The target is a bacterial acylphosphatase: MPSIKRIHLIIHGIVQGVNFRFSTRQKALSLGLKGWVRNKKDGSVEAVAEGSEEAISEFIKWCNIGPEMANVTKVQIKEVTASSMLGKFSIEF

The starting nanobody, numbered sequentially along its chain: QVQLQESGGGLVQPGGSLTLSCAASGYTKGIYLMGWFRQAPGKENEGVAAIYTGDGYTTYADSVKGRFTISRDNAKDTVYLRMNSLKPEDTAIYYCASLQLLPDGKTEREYWGQGTQVTVSS

Predicted starting complex, target first:
Amino acid sequence: MPSIKRIHLIIHGIVQGVNFRFSTRQKALSLGLKGWVRNKKDGSVEAVAEGSEEAISEFIKWCNIGPEMANVTKVQIKEVTASSMLGKFSIEF
Amino acid sequence: QVQLQESGGGLVQPGGSLTLSCAASGYTKGIYLMGWFRQAPGKENEGVAAIYTGDGYTTYADSVKGRFTISRDNAKDTVYLRMNSLKPEDTAIYYCASLQLLPDGKTEREYWGQGTQVTVSS
């Protein structure tokens, strides 16, 4: 089976209200990733992404930069085990 | 600015049905996602269902799949949540929310309605 990787990300900085969730979904879809993204109450953006190791690597690179108006200061990443099926990459409320 | 107005809540017996509606008004250009959130007494807030305005893609919480249906009236900036086979655990205040991308392509706005009460009494 091809190497499928699932990661959990917490993205810190000036990352809410700057088109981060929309842009993250667009990037994830372009990479064929499954998962989701949401705003946390502490001001960070949380995401789960699943796909090929190559697509995940590109996704991480993008998350460290973000959209034009964002200022990403830290990205916490943890590889996680697949515990449930993920659907088409979505924005969660 | 966008204003969201929910309606359709009420008291219903277990197994019953309700349809909630959420009308968006004001400057609605750029709304790309609308959905429903609920807050039950003593529980954390839960996303219920959402619909993307472009392609109509829908998502549902596992707890409501097969029972609830979200839909959108293309002409009226209104989304509906048809709730069938209601259970006491569906009792909550239901909130409508929307995400809007402004024409600059950089600024996102998030709007919430006032909420509508759904009570499923056994």
């Amino acid at each position: 089976m091809p190497s499928i990787k699932r990661i959990h990300l917490i993205i810190h900085g000036i990352v809410q209200g700057v088109n981060f969730r929309f842009s993250t979904r667009q990037k994830a879809l372009s990479l064929g990733l499954k998962g989701w993204v949401r705003n946390k109450k502490d001001g960070s953006v949380e995401a789960v992404a699943e796909g090929s190791e190559e697509a995940i690597s590109e996704f991480i690179k993008w998350c460290n930069i973000g959209p034009e108006m964002a200022n990403v200061t830290k990205v916490q990443i943890k590889e996680v085990t697949a515990s449930s099926m993920l659907g088409k990459f979505s924005i969660e409320f | 600015q966008v204003q969201l107005q929910e309606s359709g809540g009420g008291l219903v017996q277990p197994g019953g049905s309700l349809t909630l509606s959420c009308a968006a008004s004001g400057y609605t250009k750029g709304i790309y996602l609308m959905g429903w959130f609920r807050q039950a007494p003593g529980k954390e807030n839960e996303g219920v269902a959402a619909i993307y305005t472009g392609d109509g893609y829908t998502t549902y919480a596992d707890s409501v799949k097969g029972r609830f249906t979200i839909s959108r009236d293309n002409a009226k900036d209104t989304v509906y949540l048809r709730m069938n086979s209601l259970k006491p655990e569906d009792t909550a205040i239901y909130y409508c929310a929307s995400l809007q991308l402004l024409p600059d392509g950089k600024t996102e706005r998030e709007y919430w309605g006032q909420g509508t009460q759904v009570t499923v009494s056994s």

All structures and binding effects here are computed predictions, not laboratory measurements.

## Mutant 1: E108D

Binder E108, in CDR3, forms a salt bridge with target R21. What happens when E108D shortens it by one carbon?

Prediction: The mutant is a far better predicted binder and becomes the incumbent, the design on which substitutions are built. D108 keeps the salt bridge, rests against target G17 and N19, and hydrogen-bonds to the backbone of G17, V18 and N19, while binder G105 loses its bond to N19. The shorter acid seems to fit this loop closely.

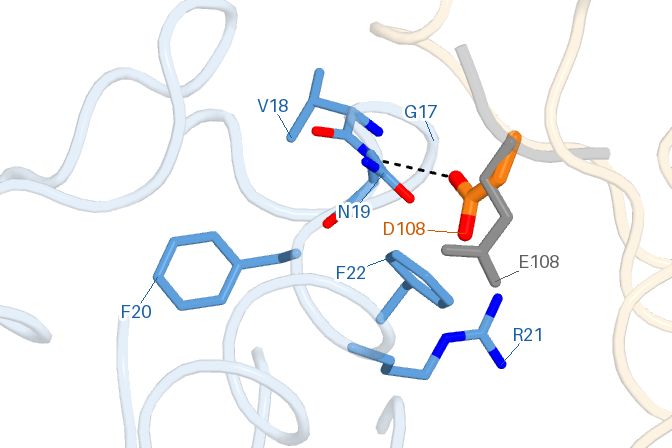
E108D beside target G17, V18, N19 and R21, with the old side chain gray, the new one orange and target residues blue. These views use one predicted model apiece and draw its polar contacts as dashes; the text goes by what most predictions agree on, which may be fewer bonds.

## Mutant 2: E110D

Binder E110 also pairs with target R21. How does the same shortening, E110D, fare here?

Prediction: This is a better predicted binder, and D110 is carried forward. It makes the same salt bridge, so the contacts do not explain the gain.

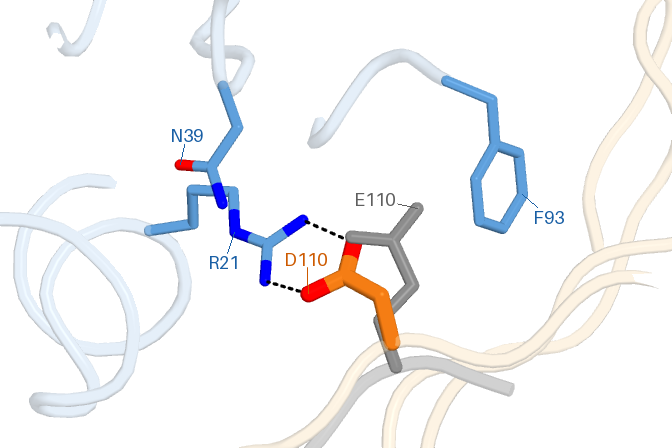
E110D with target R21, N39 and F93.

## Mutant 3: D108E

Binder D108 engages target R21 and the loop from G17 to N19. With D110 in place, what does D108E do?

Prediction: It gives a far poorer predicted binder, so D108 stays. Glutamate retains the salt bridge and the backbone bond with target G17 but loses the bonds to the V18 and N19 backbone. New hydrogen bonds from binder Y57, G105 and K106 do not compensate, suggesting that the acid's exact placement matters.

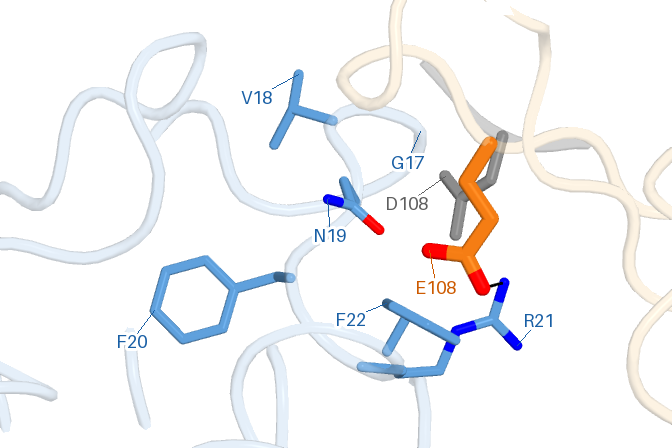
D108E with target G17, V18, N19 and R21.

## Mutant 4: Y57Q+L99A+G105Q

Binder Y57 lies against target K88, binder L99 contacts target R21, I91 and F93, and binder G105 grazes target N19. What comes of Y57Q+L99A+G105Q?

Prediction: The result is a better predicted binder, and all three substitutions join the incumbent. Q57 hydrogen-bonds to target R25 and the K88 backbone, and rests on K88 and S90. A99 only brushes target R21 and F93, as Q105 does N19.

Nearby, binder Y32 gains a hydrogen bond to target R21, and binder D55 a salt bridge with target R25. Binder Y52 trades its bond to the target I91 backbone for contact with F22. This mutant alone cannot show which substitution helps.

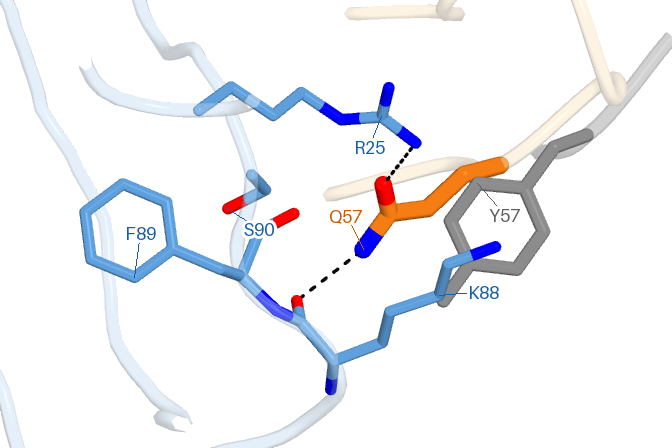
Y57Q with target R25, K88 and S90.

## Mutant 5: Y52F+Q57Y+D108E

Binder Y52 and Q57 both hydrogen-bond to target R25, while binder D108 holds the target loop around V18. How does Y52F+Q57Y+D108E compare?

Prediction: It is a far poorer predicted binder and is set aside. Neither F52 nor Y57 hydrogen-bonds to R25, and E108 lacks the bond to the V18 backbone. D108E was costly alone and may account for much of the drop, leaving the share of the other two uncertain.

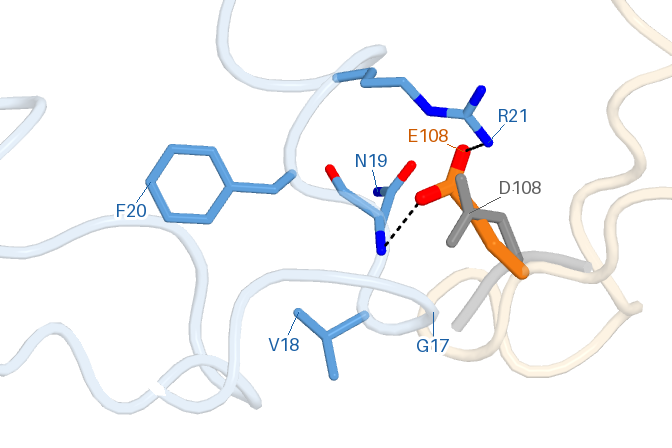
D108E near target G17, V18, N19 and R21.

## Mutant 6: A99L

Binder A99 makes only glancing contact with target R21 and F93. What if A99L puts the leucine back?

Prediction: Leucine makes a poorer predicted binder, so A99 remains. L99 presses against both target residues, but binder Y32, A50 and Y52 lose interactions with target R21, F93 and F22, respectively. This isolates alanine as helpful, perhaps because it leaves its neighbors room to settle.

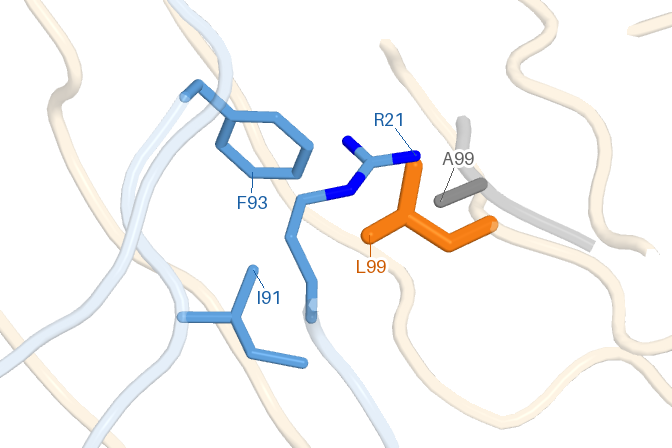
A99L with target R21, I91 and F93.

## Mutant 7: Y52R

In CDR2, binder Y52 sits against target F22, R25 and I91 and hydrogen-bonds to R25. What is the effect of Y52R?

Prediction: The mutant is a far poorer predicted binder, and Y52 is kept. R52 still touches target R25, but the hydrogen bond and the contacts with F22 and I91 disappear. Binder D55 also loses its salt bridge with target K88. Repulsion between the two arginines probably compounds the loss of the ring.

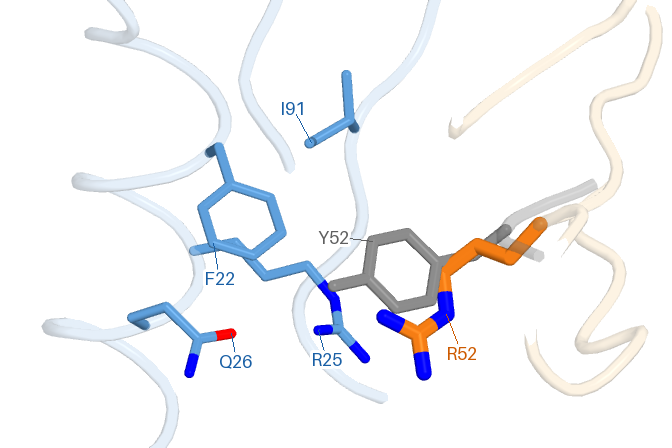
Y52R with target F22, R25 and I91.

## Mutant 8: D55Y

Binder D55, also in CDR2, forms salt bridges with target R25 and K88. What happens when D55Y swaps the acid for an aromatic ring?

Prediction: A far poorer predicted binder results, and the incumbent stands. Y55 finds no stable contact with the target, so the likely cost is giving up the salt bridges without a replacement.

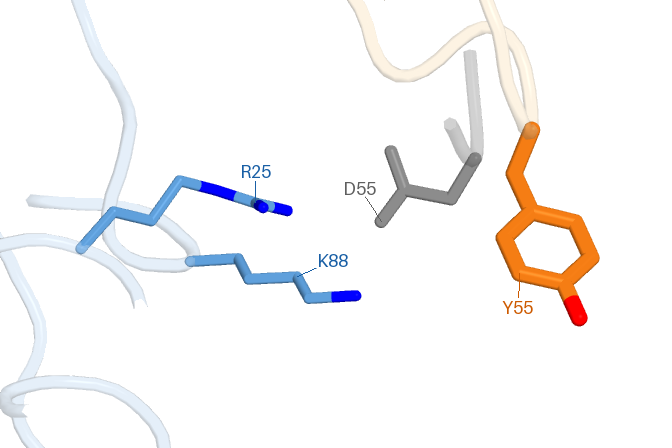
D55Y with target R25 and K88.

## Mutant 9: D55R

And if D55R reverses the charge that pairs with target R25 and K88?

Prediction: This too is a far poorer predicted binder, so D55 stays. R55 makes no lasting target contact, and binder Q57 loses its bond to the K88 backbone. Since neutral and positive replacements both do badly, the missing negative charge is the simplest explanation.

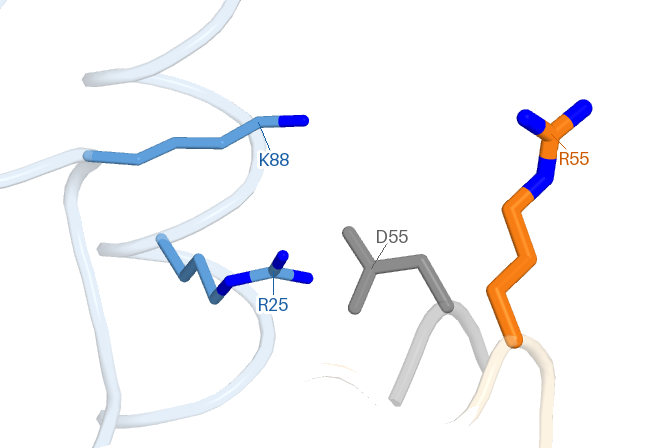
D55R with target R25 and K88.

## Mutant 10: T59F

Binder T59, in CDR2, rests against target E92. How does the larger side chain of T59F fare?

Prediction: It yields a far poorer predicted binder and is dropped. F59 still touches E92, but binder Q57 loses contact with target S90, and binder Y52 with target F22. The added bulk may unsettle the rest of CDR2.

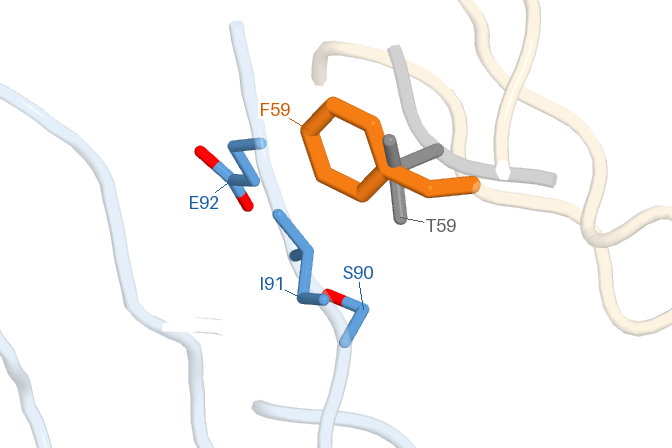
T59F with target S90, I91 and E92.

## Mutant 11: T107A

Binder T107, in CDR3, lightly touches target G17, V18, N19 and M69. What does trimming it with T107A do?

Prediction: The mutant is a poorer predicted binder, so T107 remains. A107 still skims the loop but no longer reaches M69. The small contact changes offer no clear explanation, though threonine may help shape the binder loop beside D108.

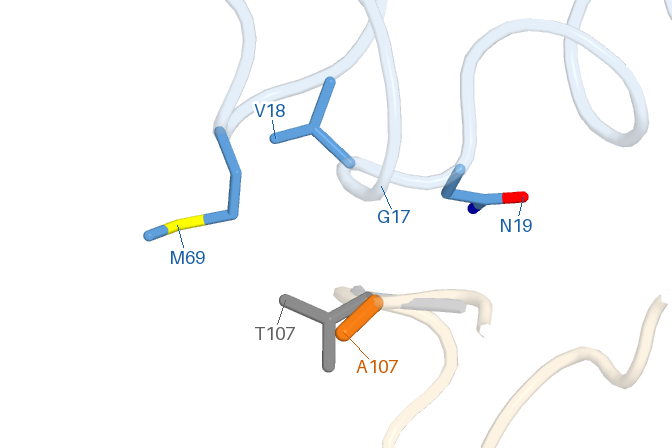
T107A with target G17, V18, N19 and M69.

## Mutant 12: Y32F+G35L+K106R

Binder Y32 hydrogen-bonds to target R21 and contacts F22 and I91, and binder G35 grazes target F93. Binder K106 pairs with target E68 and lies along M69. What follows from Y32F+G35L+K106R?

Prediction: Together they make a far poorer predicted binder, and none is kept. F32 retains the ring contacts without the hydrogen bond, and R106 retains the salt bridge. Binder L35 and F37 now meet target F93, while binder A50 and A97 lose it. Crowding around F93 is plausible, but the three effects cannot be separated.

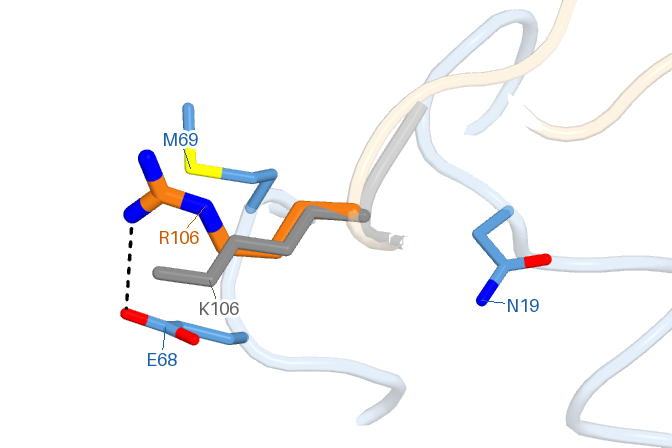
K106R with target N19, E68 and M69.

## Mutant 13: M34L+S98L+Q105L

Binder M34 and S98 scarcely reach target F93, and binder Q105 only brushes target N19. What does M34L+S98L+Q105L change?

Prediction: This is a comparable predicted binder, and the incumbent stays. L34 and L98 remain at the fringe of F93, and L105 has no consistent target contact. These side chains appear to contribute little directly.

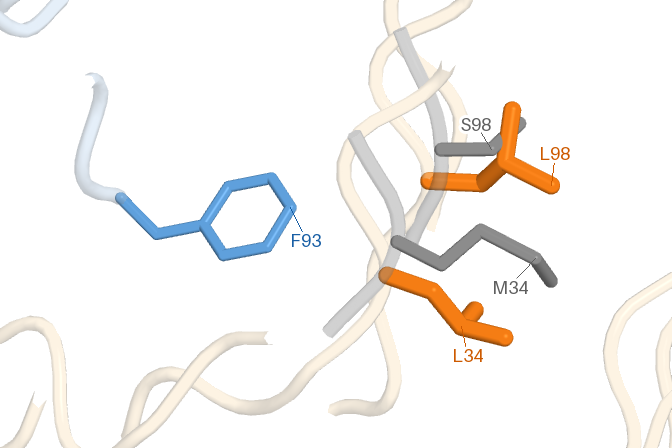
M34L and S98L with target F93.

## Mutant 14: K106H

Binder K106 lies against target E68 and M69, forming a salt bridge with E68. How does K106H compare?

Prediction: The mutant is about as good a predicted binder as the incumbent, which keeps K106. H106 touches both residues without the salt bridge, so that charge pair seems dispensable. The bond from binder Y32 to target R21 also disappears, so its loss alone is unlikely to explain the drops in other mutants.

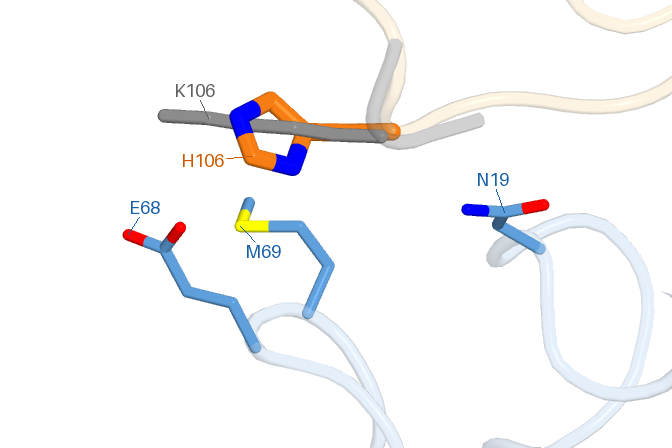
K106H with target N19, E68 and M69.

## Mutant 15: T59M

Back where binder T59 touches target E92, what does the long, flexible side chain of T59M do?

Prediction: It makes a far poorer predicted binder, and T59 is retained. M59 contacts target S90 instead of E92, while binder Q57 loses S90, as it did with T59F. Both results suggest that large hydrophobic residues fit badly here.

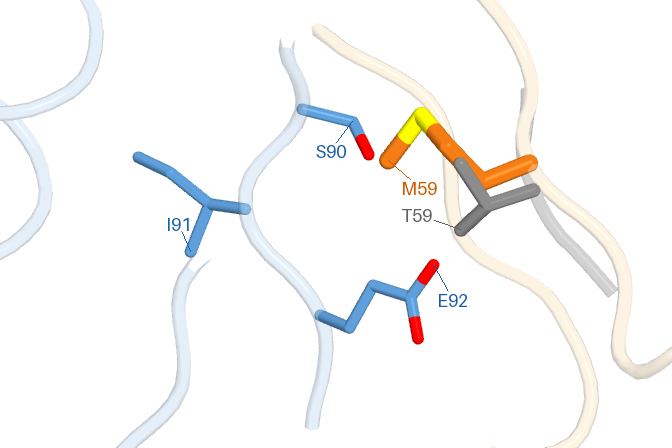
T59M with target S90, I91 and E92.

## Mutant 16: G35V+A97I+K106H

Binder G35 grazes target F93, binder A97 rests on it, and binder K106 pairs with target E68. What is the effect of G35V+A97I+K106H?

Prediction: The combination is a poorer predicted binder and is not adopted. Binder V35, I97 and F37 contact F93, while binder A50 loses it. H106 gives up the salt bridge and gains a backbone hydrogen bond with target N19. K106H alone was neutral, so extra bulk around F93 is the likelier cause.

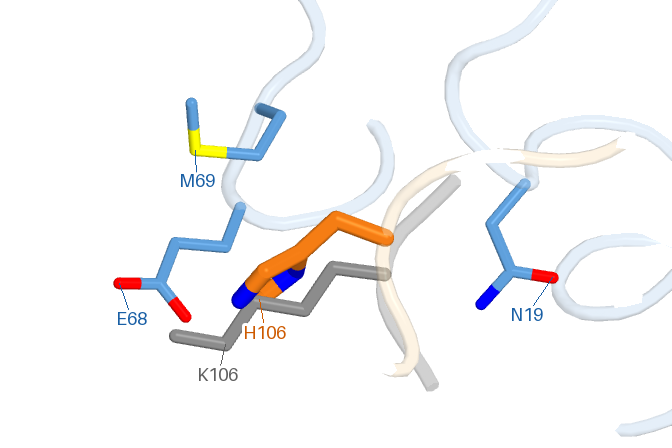
K106H near target N19, E68 and M69.

## What this target wants

The best design overall carries Y57Q+L99A+G105Q+E108D+E110D and is a far better predicted binder than the start, with a confidently modelled interface.

Its sequence: QVQLQESGGGLVQPGGSLTLSCAASGYTKGIYLMGWFRQAPGKENEGVAAIYTGDGQTTYADSVKGRFTISRDNAKDTVYLRMNSLKPEDTAIYYCASAQLLPDQKTDRDYWGQGTQVTVSS

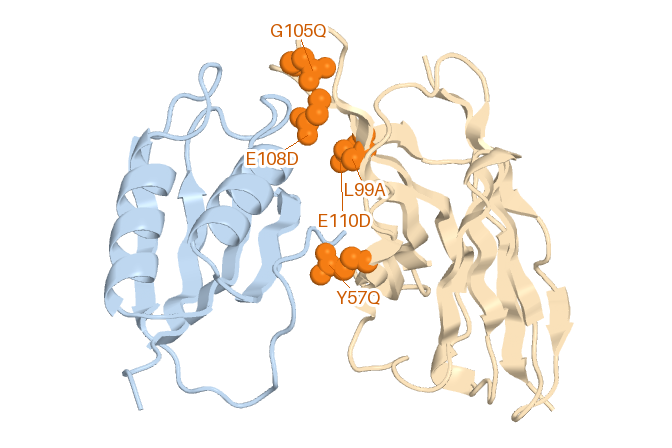
The whole final complex, with the target pale blue, the binder pale orange and side chains that differ from the start as orange spheres.

The predictions favor short acids facing the target's basic residues. Binder D108 and D110 both pair with target R21, and D108 also bonds to the loop backbone from G17 to N19. Glutamate does less well at either position. Around target R25 and K88, the favored binder has an acid at 55 and a tyrosine at 52, alongside a hydrogen-bonding Q57 whose contribution was never isolated.

The target's hydrophobic F22, I91 and F93 are covered by binder Y32, L33 and Y52, with small residues at 35, 50, 97 and 99 apparently leaving room for F93. Threonine is preferred over the replacements tried at binder positions 59 and 107, while 34, 98, 105 and 106 tolerate some change. The predictions argue against positive charge near target R25, removing the acid at 55, large hydrophobic side chains at 59 and added bulk around target F93.